The target is 8-oxoguanine DNA glycosylase/AP lyase.

Target sequence: MDLKEEYSKRKEEIIERLNYFKKLKEKDLFYELCFCLLTPQSKAKNADDCIKEMIKNNFFETGFDPTLVLKQKIRFHNHKGKYLLEMREKYPELKNELEKIKDNKEKREFLVENVKGLGLKEAAHYLRNTGHENLAILDRHILKNLVKVNAIDELPKTLTKKKYFEIEDKFKEFSRKVRIPMDHLDLLFWSMETGEVFK

Starting minibinder sequence: SSPEERRAFDREMMRILELILDLWMMENEEKIRAARRILRELRRQMRLTSGEFRESFRTFYQEFLEFAREDLGVELS

In silico complex, binder last:
Amino acid sequence: MDLKEEYSKRKEEIIERLNYFKKLKEKDLFYELCFCLLTPQSKAKNADDCIKEMIKNNFFETGFDPTLVLKQKIRFHNHKGKYLLEMREKYPELKNELEKIKDNKEKREFLVENVKGLGLKEAAHYLRNTGHENLAILDRHILKNLVKVNAIDELPKTLTKKKYFEIEDKFKEFSRKVRIPMDHLDLLFWSMETGEVFK
Amino acid sequence: SSPEERRAFDREMMRILELILDLWMMENEEKIRAARRILRELRRQMRLTSGEFRESFRTFYQEFLEFAREDLGVELS
Repeated sequence: MDLKEEYSKRKEEIIERLNYFKKLKEKDLFYELCFCLLTPQSKAKNADDCIKEMIKNNFFETGFDPTLVLKQKIRFHNHKGKYLLEMREKYPELKNELEKIKDNKEKREFLVENVKGLGLKEAAHYLRNTGHENLAILDRHILKNLVKVNAIDELPKTLTKKKYFEIEDKFKEFSRKVRIPMDHLDLLFWSMETGEVFK
Repeated sequence: SSPEERRAFDREMMRILELILDLWMMENEEKIRAARRILRELRRQMRLTSGEFRESFRTFYQEFLEFAREDLGVELS
């Protein structure tokens, strides 16, 4: 794998996507949190389709029960439907408290503690997709790539909080070595799997 | 239901969800063993709870069976 050659092919797309994330405002930030709640055990494109439908039907404004929108596209749609409704009710408070936090790792911890259905990976995903830097999104695809590039020796059996932070540090070390930021590497590794730069 | 019961319910639901989130990191046989453990835990919670809490665990149980069949290729019961 010639990682720098692959990066040169996608670099402009990656930068455009990351800049797009930095420009998200208002309801876009809310819907991105909805998206990250839907992705566990589900395809990102299916989650995105559901978000588009929720936007079309004004979920932010109305708080309609989204469960039927999720059905057939999203794993665990009944629980995720409930979690979306609960998050929506808390969102003004969540937004206000999140804005008071300066450190991105502290923002991640706040989201994990306060949003049902959001783990460390999902919280990091949300923060990256809303313009935050220096957080690893450690899903299985990223972990496999970290093994392939020898940033870590093996896949963990269980991704404990301690193991997550250890691997994040090793990913950061690798990022410095190859002179490609972690958020660029994340999007690059996914684009090599899917054929496009997405989110 | 009491505030204590709801907090206990929320805690158990989140614990089970975290176990499910760990499944995607596992290889085939390990994933199947973990899935069977999750089913046993969901059945236990249905036995220990009643009313709306039991119904929530029953719904979760049905969704997990669907996930196991469609994503793991395993009929669990």

Every structure and binding effect described here is predicted by computation, not measured.

## Mutant 1

What does E63L + F67M, in the binder's third helix, do to the complex?

The pair is predicted to destabilize it, so the starting design remains the parent sequence. Binder Glu63 hydrogen-bonds to the target's Asn78 and His79 and to the backbone of His77 and Asn78, while binder Phe67 rests against target Gln41, Arg75 and Phe76. The mutant cannot be placed reliably on the target. A leucine side chain cannot make glutamate's hydrogen bonds, a plausible cost, though either swap could contribute.

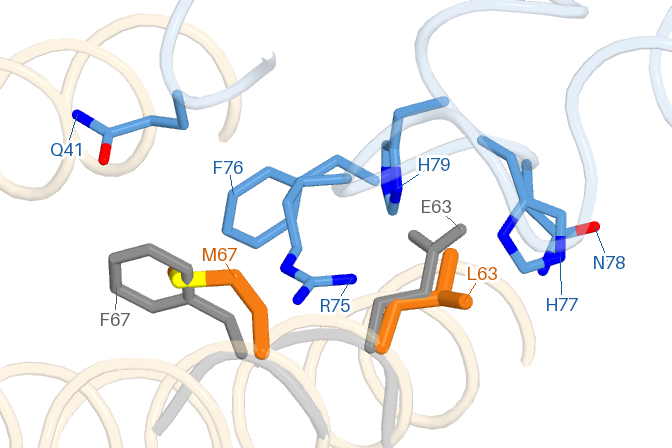
E63L + F67M is overlaid on the parent's pose beside target Gln41 and Arg75 through His79, with old side chains gray, new ones orange and target residues blue. Throughout, dashed lines are the polar contacts of just the one model drawn; only those that persist from model to model count as bonds in the text.

## Mutant 2

How does the binder fare with two new tyrosines, W24Y + F60Y?

It is a poorer predicted binder, and neither swap is kept. Trp24, in the binder's first helix, lies against target Lys121, Asp139 and Arg140, and Phe60, in the third, meets target Phe76 and His79. Both positions stay aromatic, yet no dependable bound structure emerges to show which change is at fault.

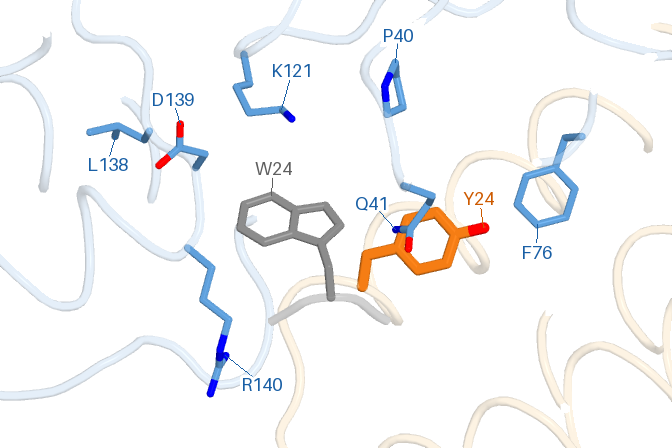
W24Y is overlaid on the parent's pose near target Gln41, Lys121, Asp139 and Arg140.

## Mutant 3

What follows from adding a single hydroxyl through F67Y?

By the model, the mutant is less likely to bind, and the parent sequence stands. The swap puts a polar tip on the ring that contacts target Gln41, Arg75 and Phe76. The mutant's placement is uncertain, so contacts cannot explain the setback in this sequence.

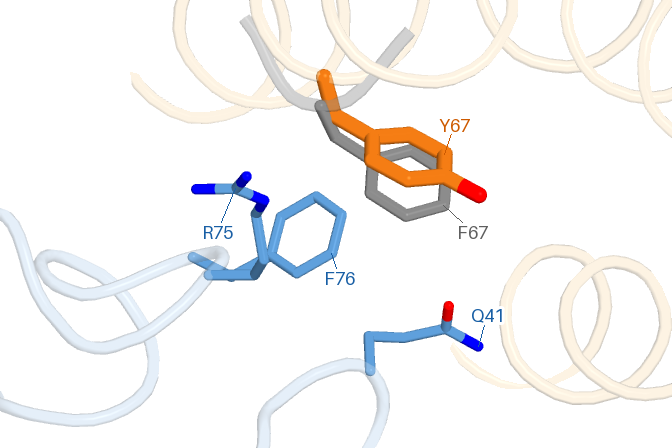
F67Y is overlaid on the parent's pose beside target Gln41, Arg75 and Phe76.

## Mutant 4

What happens when F60L trades a third-helix ring for a branched side chain?

The swap is predicted to stabilize the complex and enters the parent sequence. Binder Leu60 touches the same target residues as phenylalanine did, Phe76 and His79. This patch apparently needs no aromatic partner, and a smaller, still hydrophobic side chain may fit better against its rings.

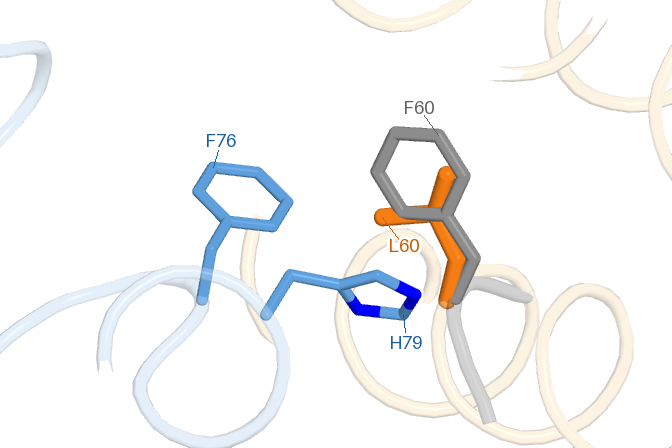
F60L is shown with target Phe76 and His79.

## Mutant 5

How does W24D, a small acid in place of a bulky first-helix ring, compare with the parent sequence?

It gives a better predicted binder and is carried forward. Trp24 lay against target Lys121, Asp139, Arg140, Leu143 and Leu159, with a backbone hydrogen bond to Arg140. Asp24 instead hydrogen-bonds to the side chain and backbone of target Gln41, although it sits near the like charge of target Glu122.

Elsewhere, binder Met25 trades target Thr158 for Lys121 and Leu138, and binder Glu66 gains a salt bridge to target Arg75. The new polar bonds and repacking seem to outweigh the loss of the ring.

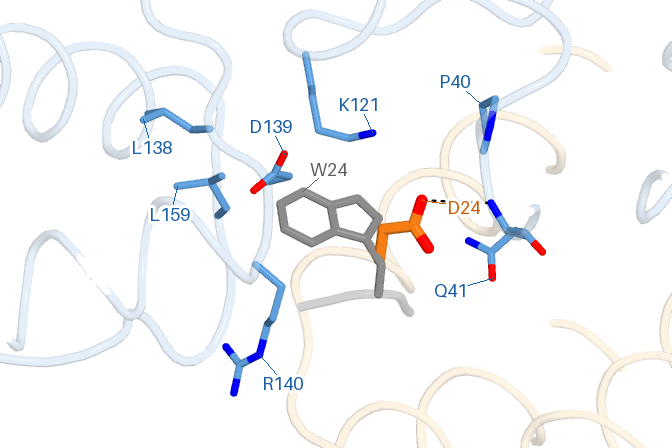
W24D is shown among target residues including Gln41, Lys121, Arg140 and Leu159.

## Mutant 6

What is the effect of E63I on its own?

The model makes this mutant far less likely to bind, and it is dropped. Isoleucine has no side-chain oxygens to take over the hydrogen bonds from binder Glu63 to target His77, Asn78 and His79, and no convincing bound arrangement is found. Since nothing else is swapped, the result suggests that this network anchors the third helix.

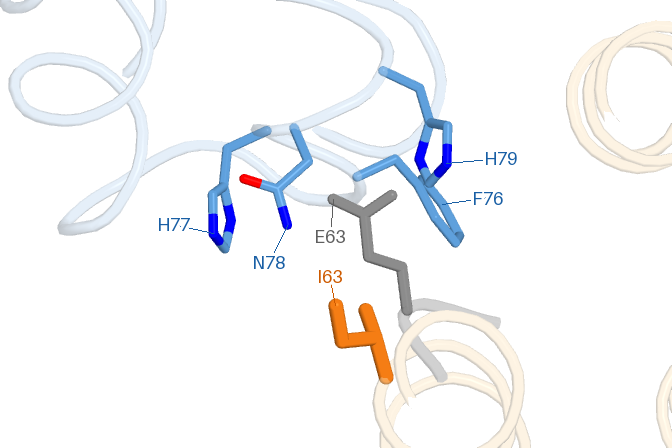
E63I is shown with target Phe76, His77, Asn78 and His79.

## Mutant 7

Where does M13Y + M25D, both in the first helix, leave the design?

It becomes a poorer predicted binder, so both methionines stay. Binder position 13 only grazes target His79 with either side chain. Binder Asp25 forms a salt bridge with target Lys121 and still touches Leu159, but lacks methionine's contact with Leu138 and backbone hydrogen bond to Arg140. Binder Glu63 also loses its bond to the backbone of target His77. The salt bridge may not repay these losses, but the two swaps are not tested separately.

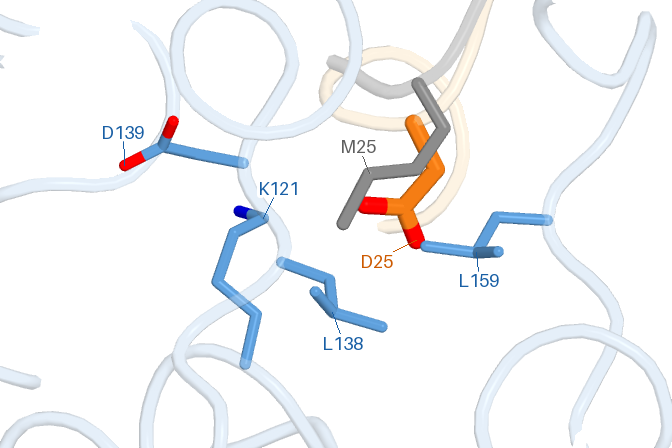
M25D is shown with target Lys121, Leu138, Asp139 and Leu159.

## Mutant 8

What comes of L60K + D71H in the third helix?

The pair is predicted to destabilize the complex greatly and is set aside. Lysine brings a charge to the spot where binder Leu60 meets target Phe76 and His79, and histidine removes the acid that pairs binder position 71 with target Arg75. Either could be costly, and there is no trustworthy structure of the mutant to distinguish them.

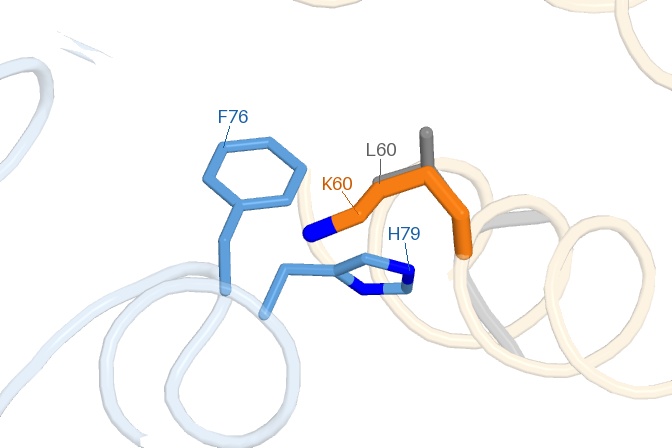
L60K is overlaid on the parent's pose beside target Phe76 and His79.

## Mutant 9

How does the complex respond to L60T + E63K, about one helical turn apart?

Binding is much less likely, by the model, and the parent sequence is unchanged. Threonine offers target Phe76 and His79 less nonpolar surface than leucine does, while lysine's side chain cannot accept hydrogen bonds as binder Glu63 does. These are inferences from chemistry, because the mutant finds no well-defined position on the target.

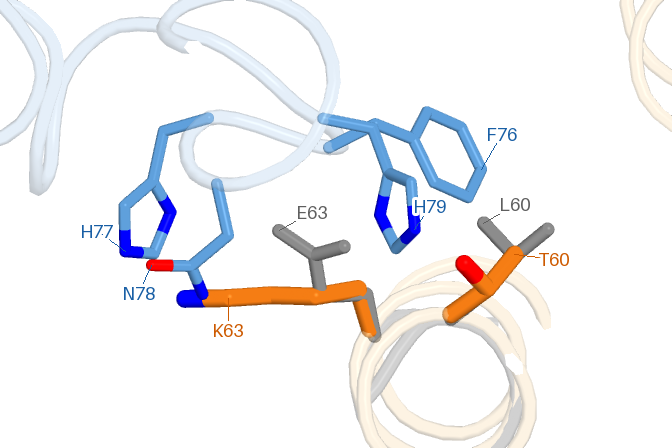
L60T + E63K is overlaid on the parent's pose near target Phe76 through His79.

## Mutant 10

What does M14Q + F67Y, spanning the first and third helices, do?

Together the swaps are predicted to stabilize the complex, and both join the parent sequence. Their partners are unchanged: binder Gln14 lies against target Lys116, and binder Tyr67 against target Gln41, Arg75 and Phe76. Farther away, binder Met25 and Glu27 gain backbone-to-backbone hydrogen bonds with target Leu159 and Lys157, respectively, while giving up some packing.

F67Y alone fared worse in the starting design. Gln14 may compensate for it, or Leu60 and Asp24 may have changed how tyrosine fits, so neither swap earns separate credit.

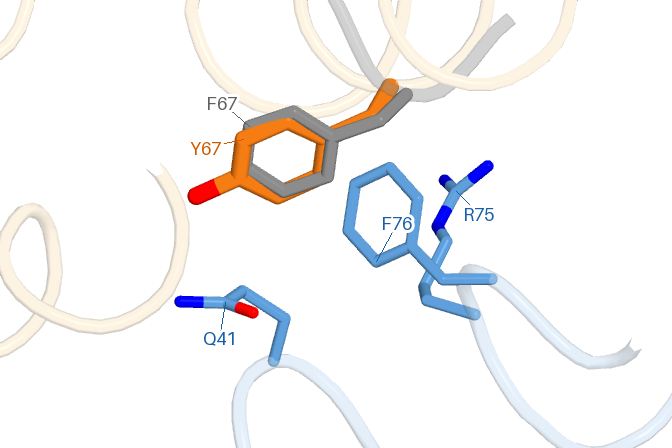
F67Y is shown with target Gln41, Arg75 and Phe76.

## Mutant 11

What if phenylalanine returns alongside a charge reversal, in Y67F + E70K?

The result is a much poorer predicted binder, which is not kept. Binder Phe67 retains tyrosine's partners, but binder Glu70's salt bridge to target Arg75 gives way to a lysine pressed against that same positive residue. Repulsion is a likely explanation, although removing the hydroxyl may also matter.

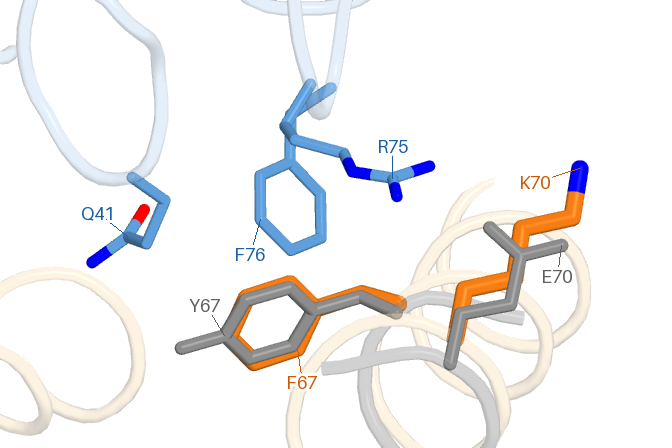
Y67F + E70K is shown with target Gln41, Arg75 and Phe76.

## Mutant 12

How does E18H, in the first helix, affect the prediction?

The mutant is about as likely to bind as the parent sequence, which stays in place. Binder Glu18 has no lasting contact with the target, and histidine only brushes target Val112, Leu118 and Gly119. Other shifts may cancel out: binder Asp10 gains a salt bridge to target Lys116, while binder Asp24 loses both its salt bridge to target Lys121 and its unfavorable closeness to Glu122.

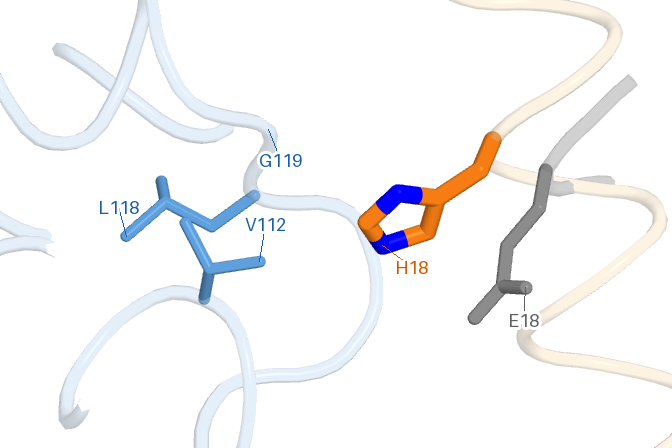
E18H is shown with target Val112, Leu118 and Gly119.

## Mutant 13

And what does histidine do in the third helix, as L60H?

It is predicted to destabilize the complex severely, so leucine stays. Binder Leu60 sits against target Phe76 and His79, whereas the histidine mutant cannot be positioned with any certainty. Phenylalanine could occupy this site, which suggests that histidine's polarity is more of a problem than its ring.

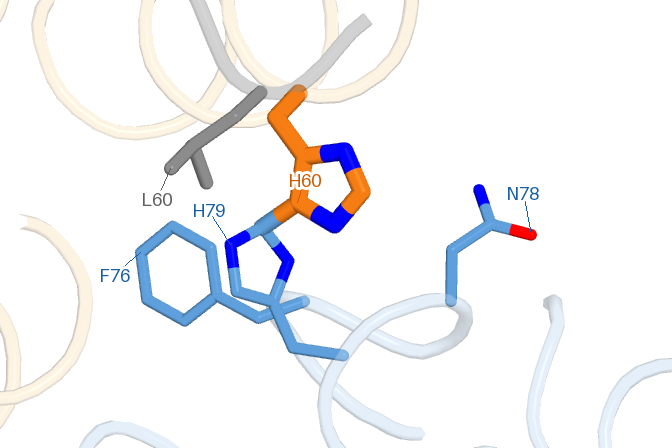
L60H is shown with target Phe76, Asn78 and His79.

## Mutant 14

What is the outcome of the combination E18H + F64L?

This mutant is more likely to bind, by the model, and becomes the parent sequence. Binder His18 again skims target Val112, Leu118 and Gly119, and Leu64, in the binder's third helix, keeps phenylalanine's contact with target Phe76. Because E18H alone made no clear difference to the same parent, the gain points to F64L, at least with His18 present. As at position 60, leucine may fit against the target's ring more comfortably.

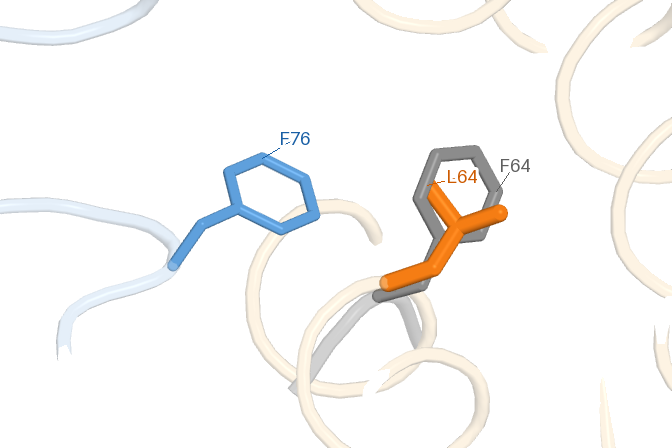
F64L is shown with target Phe76.

## Mutant 15

What results when E75D shortens an acid in a binder loop?

Predicted binding is essentially unchanged, and the parent sequence keeps Glu75. Neither acid makes a persistent contact with the target and the charge is the same, so the interface has little reason to respond.

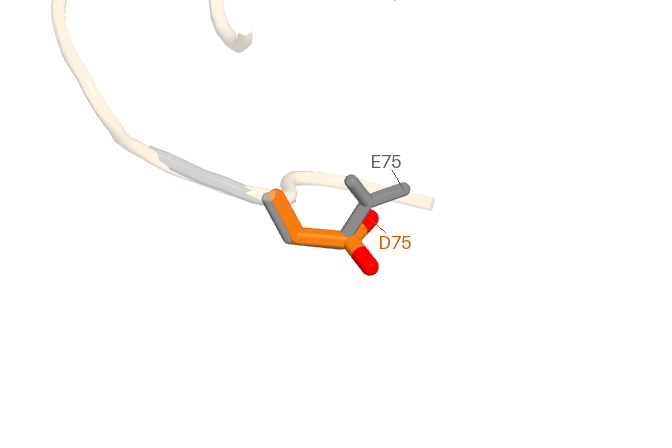
E75D is shown with no target residue close enough to draw.

## Mutant 16

How does trimming a first-helix side chain with L17V turn out?

It yields a better predicted binder and is adopted. Binder Val17 rests on target Tyr83 just as leucine did. Nearby, binder Gln14 gains a hydrogen bond to that tyrosine and contact with target Lys116, and binder Asp24 recovers its salt bridge to target Lys121. The shorter side chain may let the helix settle so that these residues reach their partners.

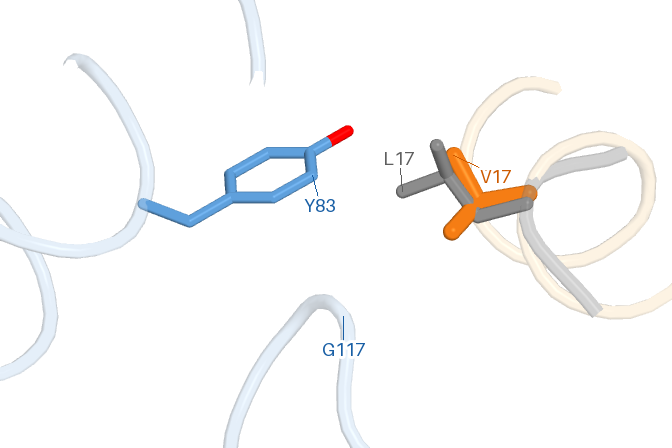
L17V is shown with target Tyr83 and Gly117.

## Mutant 17

What happens when D24S removes a charge from the first helix?

The predicted stability of the complex stays about the same, and Asp24 is retained. Binder Ser24 still hydrogen-bonds to target Gln41, though no longer to its backbone. It gives up the salt bridge to target Lys121 but also escapes the like charge of Glu122. These effects may balance, suggesting that a small polar partner for Gln41 matters more than the charge.

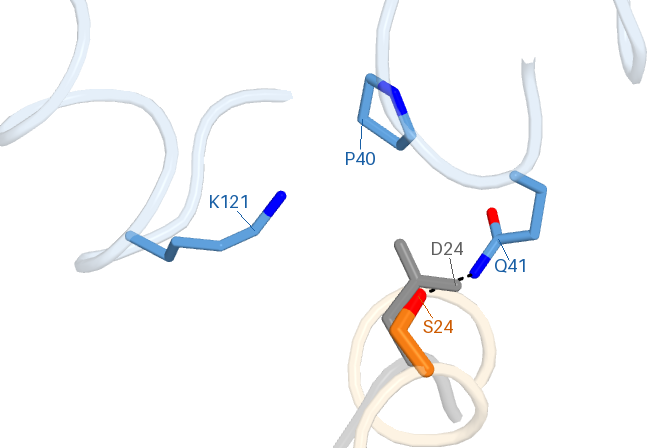
D24S is shown with target Pro40, Gln41 and Lys121.

## What the predictions favor

The best design overall is mutant 16, with this sequence: SSPEERRAFDREMQRIVHLILDLDMMENEEKIRAARRILRELRRQMRLTSGEFRESFRTLYQELLEYAREDLGVELS

It differs from the start by M14Q + L17V + E18H + W24D + F60L + F64L + F67Y and is a far better predicted binder, with a confidently modelled interface.

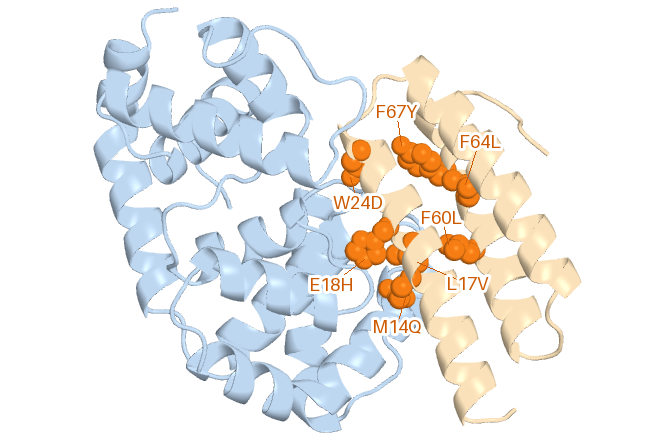
The whole final complex is shown with the target pale blue, the binder pale orange and the side chains that differ from the start as orange spheres.

The predictions favor a third helix matched closely to the target's stretch from Arg75 to His79. Binder Glu63 supplies the hydrogen bonds, and leucines at 60 and 64 do better than phenylalanines against target Phe76. An aromatic ring at binder position 67 covers target Gln41, Arg75 and Phe76, although the choice of tyrosine or phenylalanine may depend on the surrounding sequence. Acids at binder positions 70 and 71 complement target Arg75.

On the first helix, the predictions favor a compact valine at 17 against target Tyr83, with binder Gln14 hydrogen-bonding to the same residue. Position 24 suits a small polar side chain, aspartate or serine, that reaches target Gln41, and binder Met25 provides packing against target Lys121 and Leu159. Binder positions 18 and 75 tolerate the swaps tried.

The clearest things to avoid in the binder, by the model, are losing Glu63 and placing a polar side chain at 60. Paired swaps also argue, less directly, against a positive charge at 70, loss of the acid at 71 and an acid at 25.